Mutating a nanobody against ribonuclease YqcG

The target is ribonuclease YqcG from Bacillota, possibly a single domain of it: MFKGTEGVSKPKPYSKNRPSYRKGQVDEVWENAKDTLTGKVYDPTGKEITWDKTKPRNGQWDMGHIPGEKYSEIHELYMDGTITKKEFLEWYKNSKNYRPELPSTNRGHKYE

The starting nanobody, numbered sequentially along its chain rather than by an antibody scheme: EVQLVESGGGLVQPGGSLRLSCVGSGRSIFLLPQGWYRQAPGQEPEFLARIRFLGETSYADSVKGRFTISRDLAKSTVYLQMDYLKPEDTAVYYCNAQRGRRSEEAWGQGTQVTVSS

Backbone model:
Amino acid sequence: MFKGTEGVSKPKPYSKNRPSYRKGQVDEVWENAKDTLTGKVYDPTGKEITWDKTKPRNGQWDMGHIPGEKYSEIHELYMDGTITKKEFLEWYKNSKNYRPELPSTNRGHKYE
Amino acid sequence: EVQLVESGGGLVQPGGSLRLSCVGSGRSIFLLPQGWYRQAPGQEPEFLARIRFLGETSYADSVKGRFTISRDLAKSTVYLQMDYLKPEDTAVYYCNAQRGRRSEEAWGQGTQVTVSS
Repeated sequence: MFKGTEGVSKPKPYSKNRPSYRKGQVDEVWENAKDTLTGKVYDPTGKEITWDKTKPRNGQWDMGHIPGEKYSEIHELYMDGTITKKEFLEWYKNSKNYRPELPSTNRGHKYE
Repeated sequence: EVQLVESGGGLVQPGGSLRLSCVGSGRSIFLLPQGWYRQAPGQEPEFLARIRFLGETSYADSVKGRFTISRDLAKSTVYLQMDYLKPEDTAVYYCNAQRGRRSEEAWGQGTQVTVSS
């Protein structure tokens, strides 16, 4: 007897491919993070982040989520019906839920 | 672990008002639908109001127009403003946070509201 339906399911929405950011969202996150006195952006550890917009953002800085709201946790709430698809996407596309992080800061297992 | 603590109950005259507070632990608590229920002795819990992740609210018909649910994200607090109180509103009021369809719920300890002359 096959148990395929128990062990194999359709790919969950946005499990392998995250939604696209809203147009302008990345720039909003960057601008919101600028220090009002220096005009510079710092990651959560206090290190300065610089952004060369002539190159891909990937590798320069990450769209880090604010503490306690990992993508995997919020995605699980969508999958188990706690929040709706609309709520999940609005959370994902809201610039206020992010802060710039250096890739090295974002690597620790403590952030997953 | 989600922990909820209600406050603000008490004795009030008919026609009066009270505001209940529900302080939650954990920043992700606002990702969960949060609500208020009440229970009079010997009766089943009655749903009153709910606020969702993005701020959308819903109310039981019995309290619509008299009760208002709101929140203060900075204080991790959900409120129930109760106006035009009636003796029938006498009950223990509970706040709750619910996850999924599996009825995984966190409940506060309850706060007594008594509406009497």

All structures and binding effects here are model predictions, and experiments might show something different.

What happens when the nanobody's CDR2 takes the mutation Arg52→Gly?

Prediction: Binding is expected to stay about the same, and the starting design is retained. Arg52 forms a salt bridge with target Glu87 and a hydrogen bond to the backbone of target Thr82. Glycine makes no lasting contact, and binder Leu31 also loses its packing on target Leu77. The arginine's bonds seem dispensable, perhaps because exposed polar groups pair nearly as well with water.

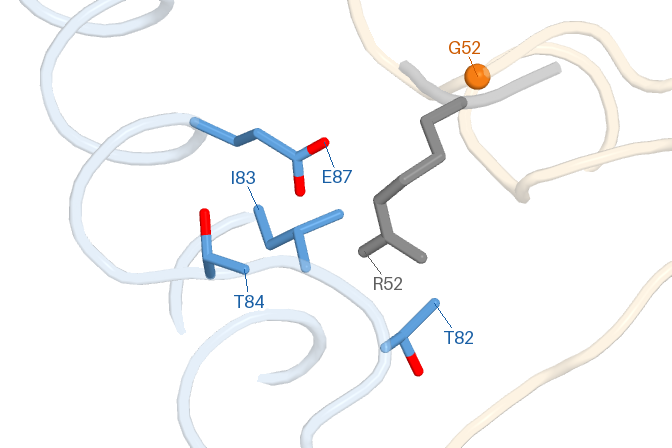
Arg52→Gly near target Thr82 and Glu87, with the old side chain gray, the new one orange and target residues blue. In every panel, a dashed line is a polar contact in that particular model; the text goes by what most predictions agree on, which may be fewer bonds.

What does Leu32→Tyr do in CDR1?

Prediction: Affinity is predicted to be essentially unchanged, so leucine stays. Both side chains only graze target Leu77 and Thr82, and the larger ring finds nothing more to hold.

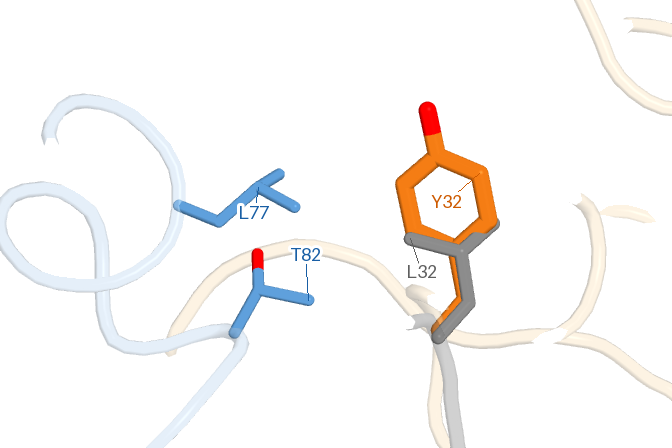
Leu32→Tyr beside target Leu77 and Thr82.

How does Arg99→Tyr in CDR3 fare?

Prediction: This variant is expected to bind much like the starting design and is set aside. Arg99 forms salt bridges with target Glu76 and Asp80 and rests against target Leu77, whereas tyrosine merely brushes target Thr82. The contacts do not explain why losing so much costs so little.

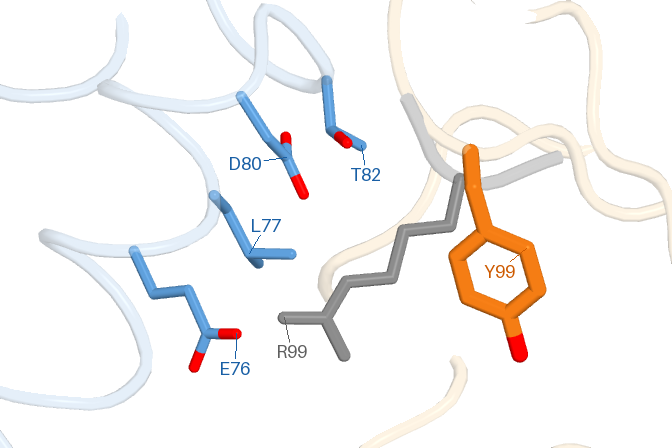
Arg99→Tyr with target Glu76, Leu77, Asp80 and Thr82.

What is the effect of Leu54→Val in CDR2?

Prediction: The mutation is predicted to impair binding and is dropped. Leu54 lies against Glu87 and Glu90 on a target helix, where the carbon stems of the glutamates can offer a nonpolar surface. With valine, the nanobody cannot be placed reliably. The shorter side chain may fail to reach that surface.

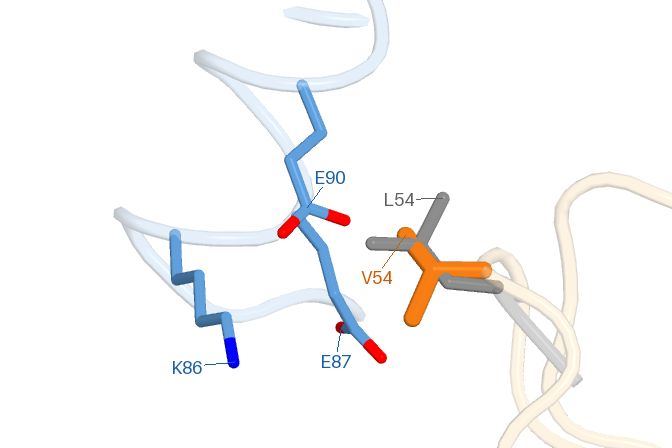
Leu54→Val near target Lys86, Glu87 and Glu90.

And next door, Phe53→Trp?

Prediction: Tryptophan is expected to reduce affinity, so phenylalanine remains. Binder Phe53 packs against target Glu87 and Trp91, but the variant's binding arrangement is uncertain. The double ring may be too large for the space.

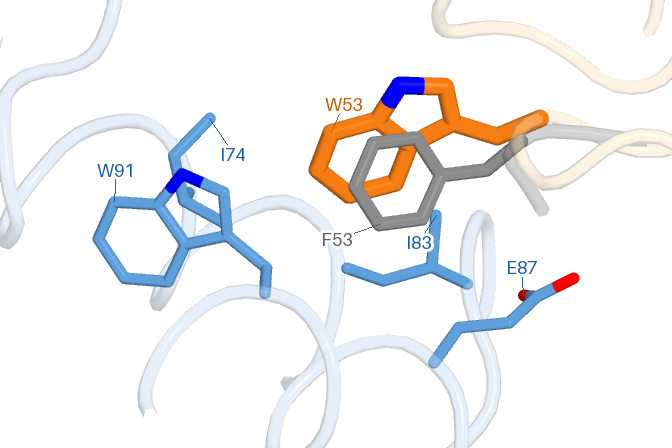
Phe53→Trp among target Ile74, Ile83, Glu87 and Trp91.

What about Phe53→Arg?

Prediction: Binding is predicted to be greatly impaired, and the mutation is discarded. No dependable model of the complex emerges. Arginine could in principle pair with target Glu87, but that apparently cannot replace a nonpolar ring against target Trp91.

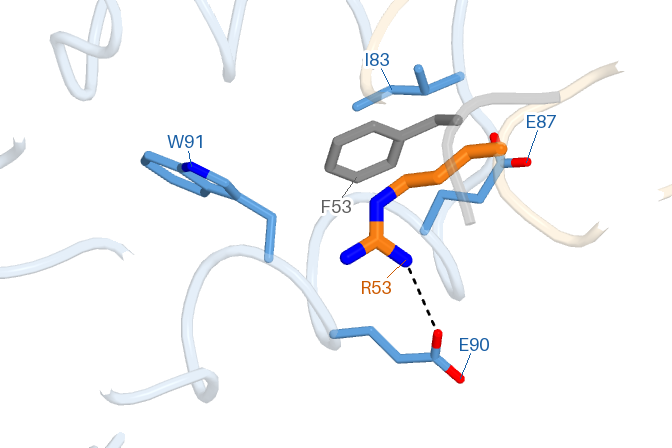
Phe53→Arg near target Glu87, Glu90 and Trp91.

What follows from Leu31→Phe in CDR1?

Prediction: This mutation is predicted to improve binding, and the variant becomes the best design so far. Leu31 packs on target Ile74 and Leu77. Phenylalanine keeps those contacts and extends to target Glu69 and Trp91, while binder Leu32 settles against target Thr82. The broad ring probably covers this largely hydrophobic patch more completely.

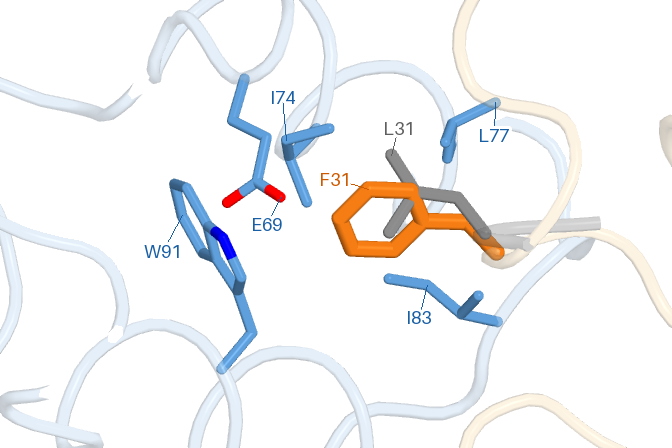
Leu31→Phe with target Glu69, Ile74, Leu77 and Trp91.

With Phe31 in place, what does Phe53→Asn do?

Prediction: A large drop in affinity is expected relative to the best design so far, which keeps Phe53. The nanobody's position on the target becomes unclear. Small, polar asparagine presumably cannot reproduce the ring's packing on target Glu87 and Trp91.

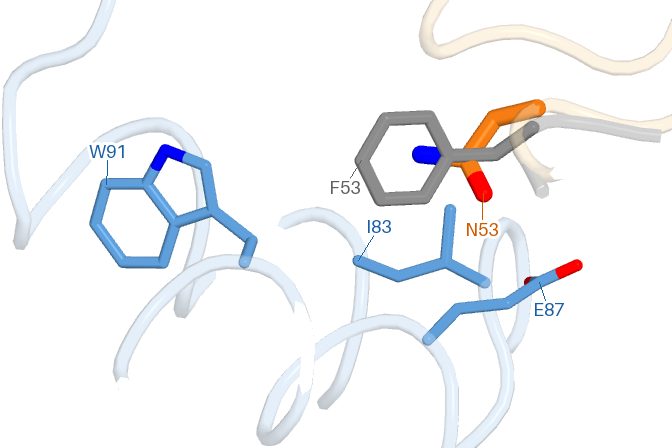
Phe53→Asn beside target Ile83, Glu87 and Trp91.

How does the design respond to Leu54→Tyr?

Prediction: Tyrosine is predicted to impair binding severely and is not adopted. Leucine's packing on target Glu87 and Glu90 gives way to a complex that cannot be modelled with confidence. Taken with valine, this suggests the site is particular about size and shape.

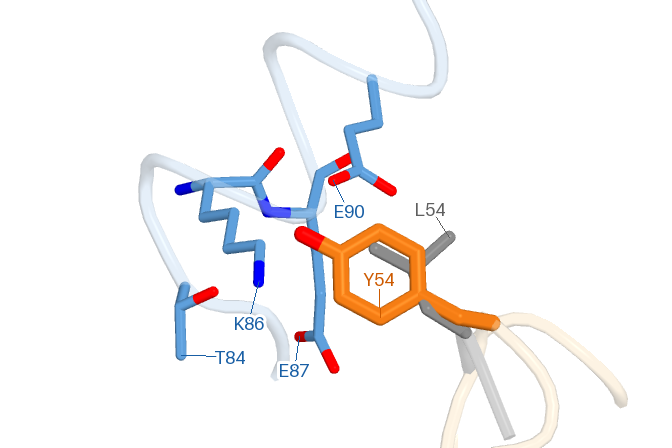
Leu54→Tyr near target Lys86, Glu87 and Glu90.

What comes of Phe31→Tyr?

Prediction: The mutation is expected to reduce affinity, so Phe31 stays. Tyrosine still packs on target Glu69, Ile74 and Leu77 and adds a hydrogen bond to the backbone of target Gly68, but it loses target Trp91. Binder Leu32 also comes off target Thr82, and binder Glu56 sits near the like-charged target Glu87. Accommodating the hydroxyl may cost more in packing than its hydrogen bond returns.

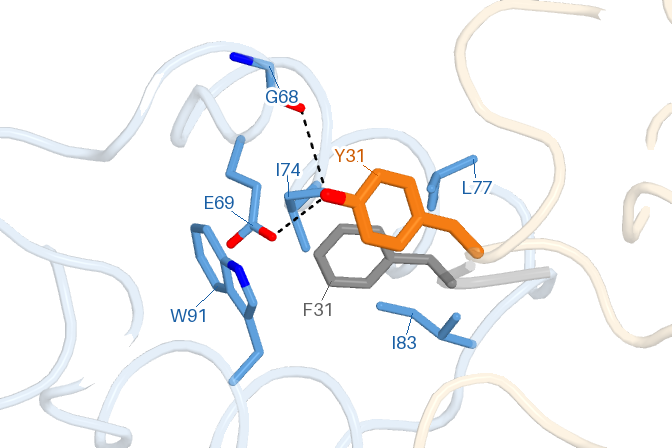
Phe31→Tyr with target Gly68, Glu69, Ile74, Leu77 and Trp91.

Where does Phe53→Ile lead?

Prediction: Isoleucine is predicted to impair binding and is left out. It keeps phenylalanine's contacts with target Glu87 and Trp91 and adds target Ile83, but the nanobody shifts. Binder Arg27 loses the salt bridge it makes with target Glu73 in the best design so far, binder Leu32 moves from target Thr82 to Leu77, and binder Glu56 approaches target Glu87, a repulsive pairing. Hydrophobicity alone seems insufficient here, and the flat ring's shape may help seat the whole interface.

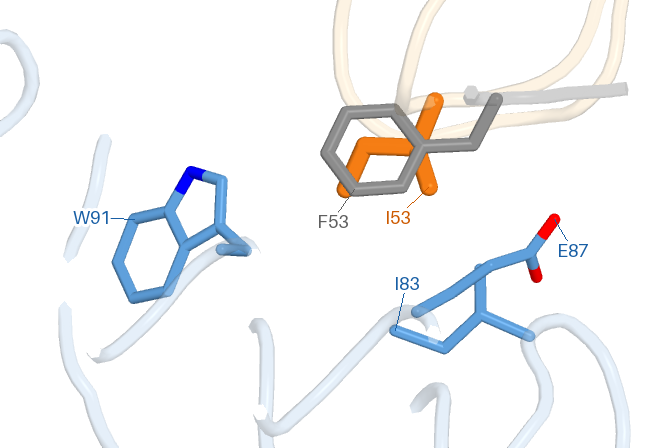
Phe53→Ile among target Ile83, Glu87 and Trp91.

What is the outcome of Arg52→Trp?

Prediction: Affinity is expected to fall sharply, and arginine is retained. In place of the complex with arginine bonded to target Thr82 and Glu87, there is no trustworthy binding arrangement. Since glycine is tolerated, the likely problem is tryptophan's rigid bulk rather than the missing bonds.

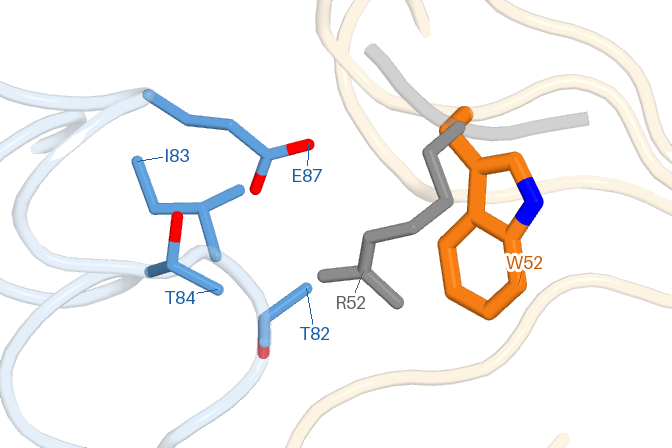
Arg52→Trp beside target Thr82, Ile83, Thr84 and Glu87.

What does Gly100→Arg change in CDR3?

Prediction: The mutation is predicted to impair binding and is not carried forward. Gly100 hydrogen-bonds through its backbone to target Thr82. Arginine loses that bond and leans on target Asp80 without forming a salt bridge. Binder Glu104 also comes close to that acidic residue, binder Arg27 parts from target Glu73, and binder Leu32 trades target Thr82 for Leu77. Arginine may disturb the way the loop sits.

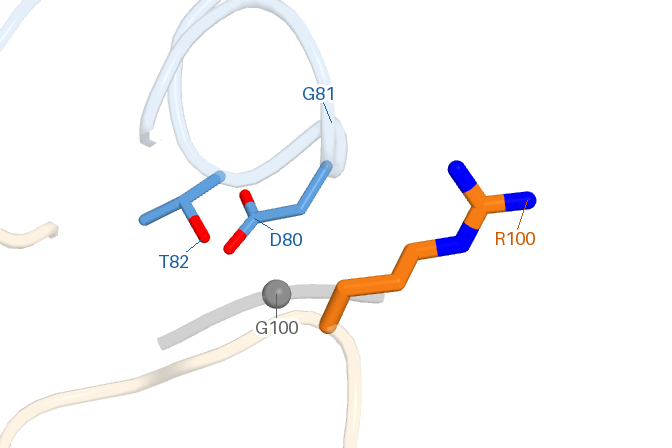
Gly100→Arg near target Asp80, Gly81 and Thr82.

How does Leu54→Arg turn out?

Prediction: Binding is expected to weaken greatly, so leucine remains. The variant has no well-defined placement on the target. Although leucine's partners, target Glu87 and Glu90, are acidic, the site appears to favor nonpolar packing over an opposite charge. Nearby target Lys86 might also repel arginine.

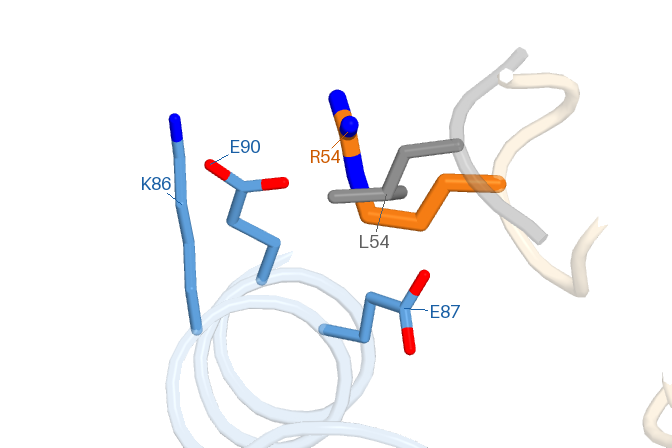
Leu54→Arg with target Lys86, Glu87 and Glu90.

What does Ser28→Leu bring to CDR1?

Prediction: Leucine is expected to enhance affinity, and it joins Phe31 in the best design so far. Serine only skims target Gly68, Ile74 and Leu77, while leucine packs against target Leu77. This probably buries more of the hydrophobic helix face that binder Phe31 already uses.

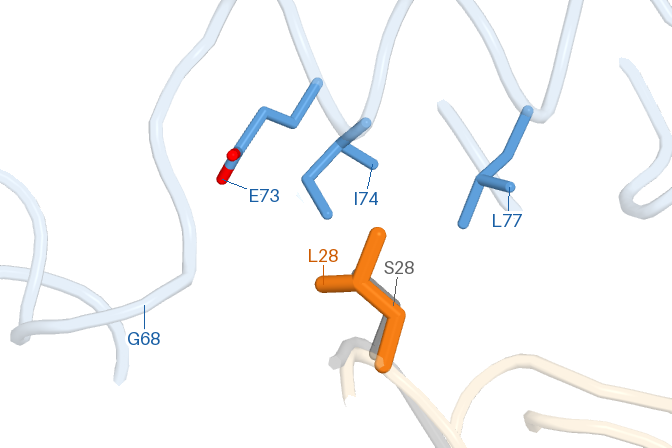
Ser28→Leu near target Gly68, Glu73, Ile74 and Leu77.

In the same loop, what about Phe30→Arg?

Prediction: The mutation is predicted to improve binding and is added to the best design so far, alongside Leu28 and Phe31. Phe30 has no consistent contact with the target. Arginine makes a salt bridge with Glu69 and a hydrogen bond to Asn97, both in target loops. A long, charged side chain seems to suit this polar border of the hydrophobic patch.

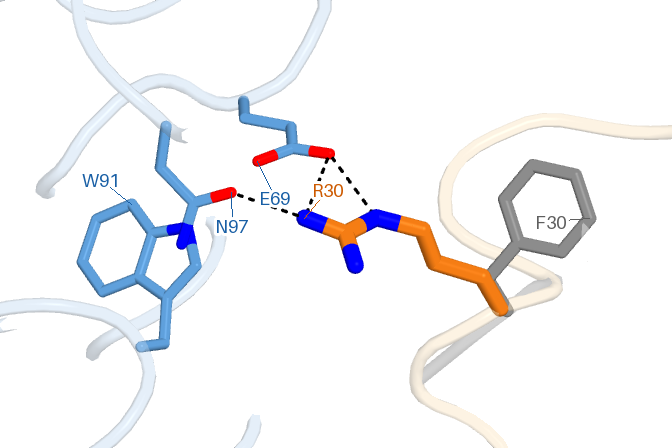
Phe30→Arg with target Glu69, Trp91 and Asn97.

What difference does Leu54→Ile make?

Prediction: Little change in affinity is expected, and leucine is kept. Isoleucine preserves the packing on target Glu87 and Glu90 and also touches target Lys86, which gains a salt bridge with binder Glu56. The additions bring no clear benefit, but the tolerance fits a site that prefers an aliphatic side chain of leucine's size.

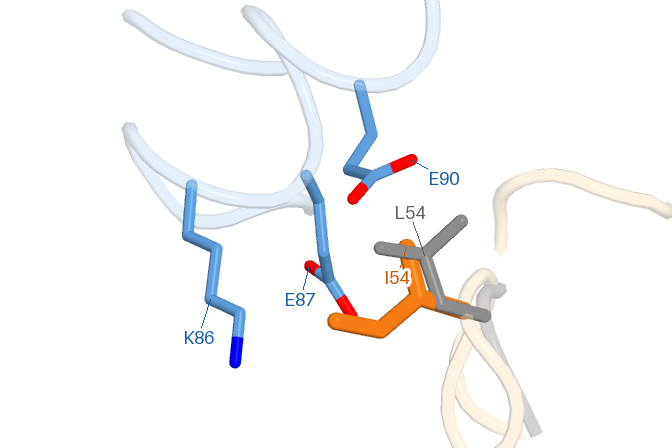
Leu54→Ile beside target Lys86, Glu87 and Glu90.

How does Gly100→Gln compare with the best design so far?

Prediction: The two are predicted to bind about equally, so glycine stays. Glutamine packs on target Asp80, as arginine does, but preserves the backbone hydrogen bond to target Thr82. The position can evidently take a side chain, and that bond may be what separates the two variants.

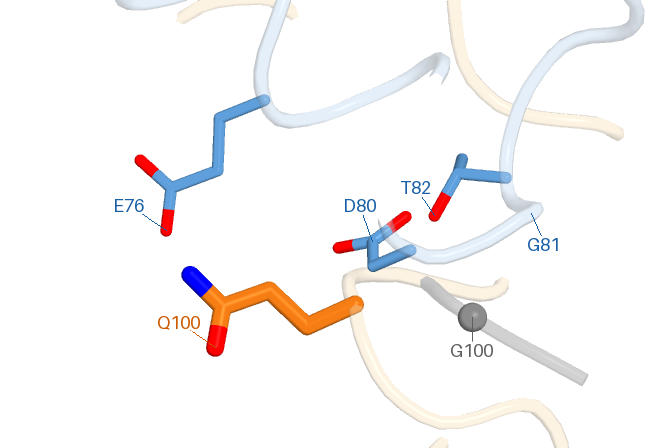
Gly100→Gln near target Asp80, Gly81 and Thr82.

What happens with Arg52→His?

Prediction: Binding is expected to hold roughly steady, and the mutation is not taken up. Histidine gives up arginine's bonds to target Thr82 and Glu87 and only lightly touches the glutamate. As with glycine, those bonds appear optional, and this ring presumably fits where tryptophan's does not.

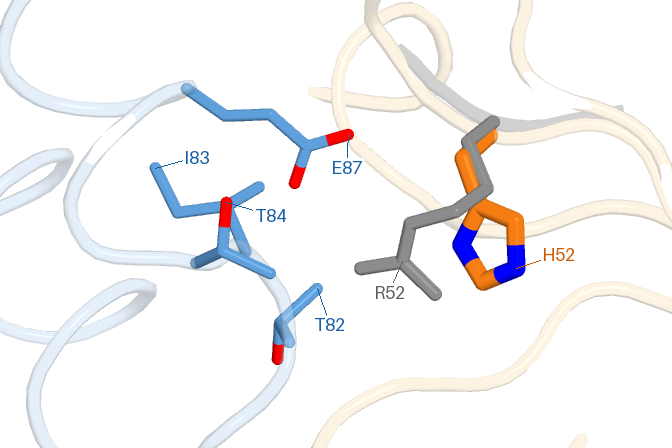
Arg52→His with target Thr82, Ile83, Thr84 and Glu87.

The best design overall carries Ser28→Leu/Phe30→Arg/Leu31→Phe, all in CDR1. It is predicted to bind far better than the starting nanobody, and its interface is modelled with confidence.

Its sequence is: EVQLVESGGGLVQPGGSLRLSCVGSGRLIRFLPQGWYRQAPGQEPEFLARIRFLGETSYADSVKGRFTISRDLAKSTVYLQMDYLKPEDTAVYYCNAQRGRRSEEAWGQGTQVTVSS

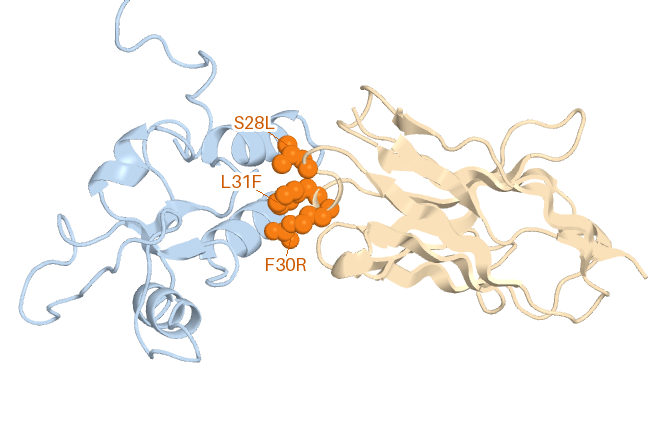
The final complex, with the target pale blue, the nanobody pale orange and the side chains that differ from the start as orange spheres.

So what does this target want from a binder?

The predictions favor covering the hydrophobic patch of target Ile74, Leu77 and Trp91, using leucine at binder position 28 and phenylalanine at 31 and 53. Position 54 prefers leucine or isoleucine against target Glu87 and Glu90. At the polar border, arginine is favored at binder position 30, where it reaches target Glu69 and Asn97.

In the final model, binder Arg27 also pairs with target Glu73, and binder Pro33 rests on target Thr82, though neither was varied. Binder position 100 does equally well with glycine or glutamine, both keeping the backbone hydrogen bond to target Thr82. Binder Arg52 and Arg99 form salt bridges with target Glu87 and Asp80, yet each can be replaced at little predicted cost.

The predictions argue against tyrosine at binder position 31, tryptophan at 52, any of the tested replacements for Phe53, and valine, tyrosine or arginine at 54. Although the target surface is acidic, arginine is disfavored at binder positions 53, 54 and 100, so positive charge is best placed where it can reach a partner without displacing packing or a backbone hydrogen bond.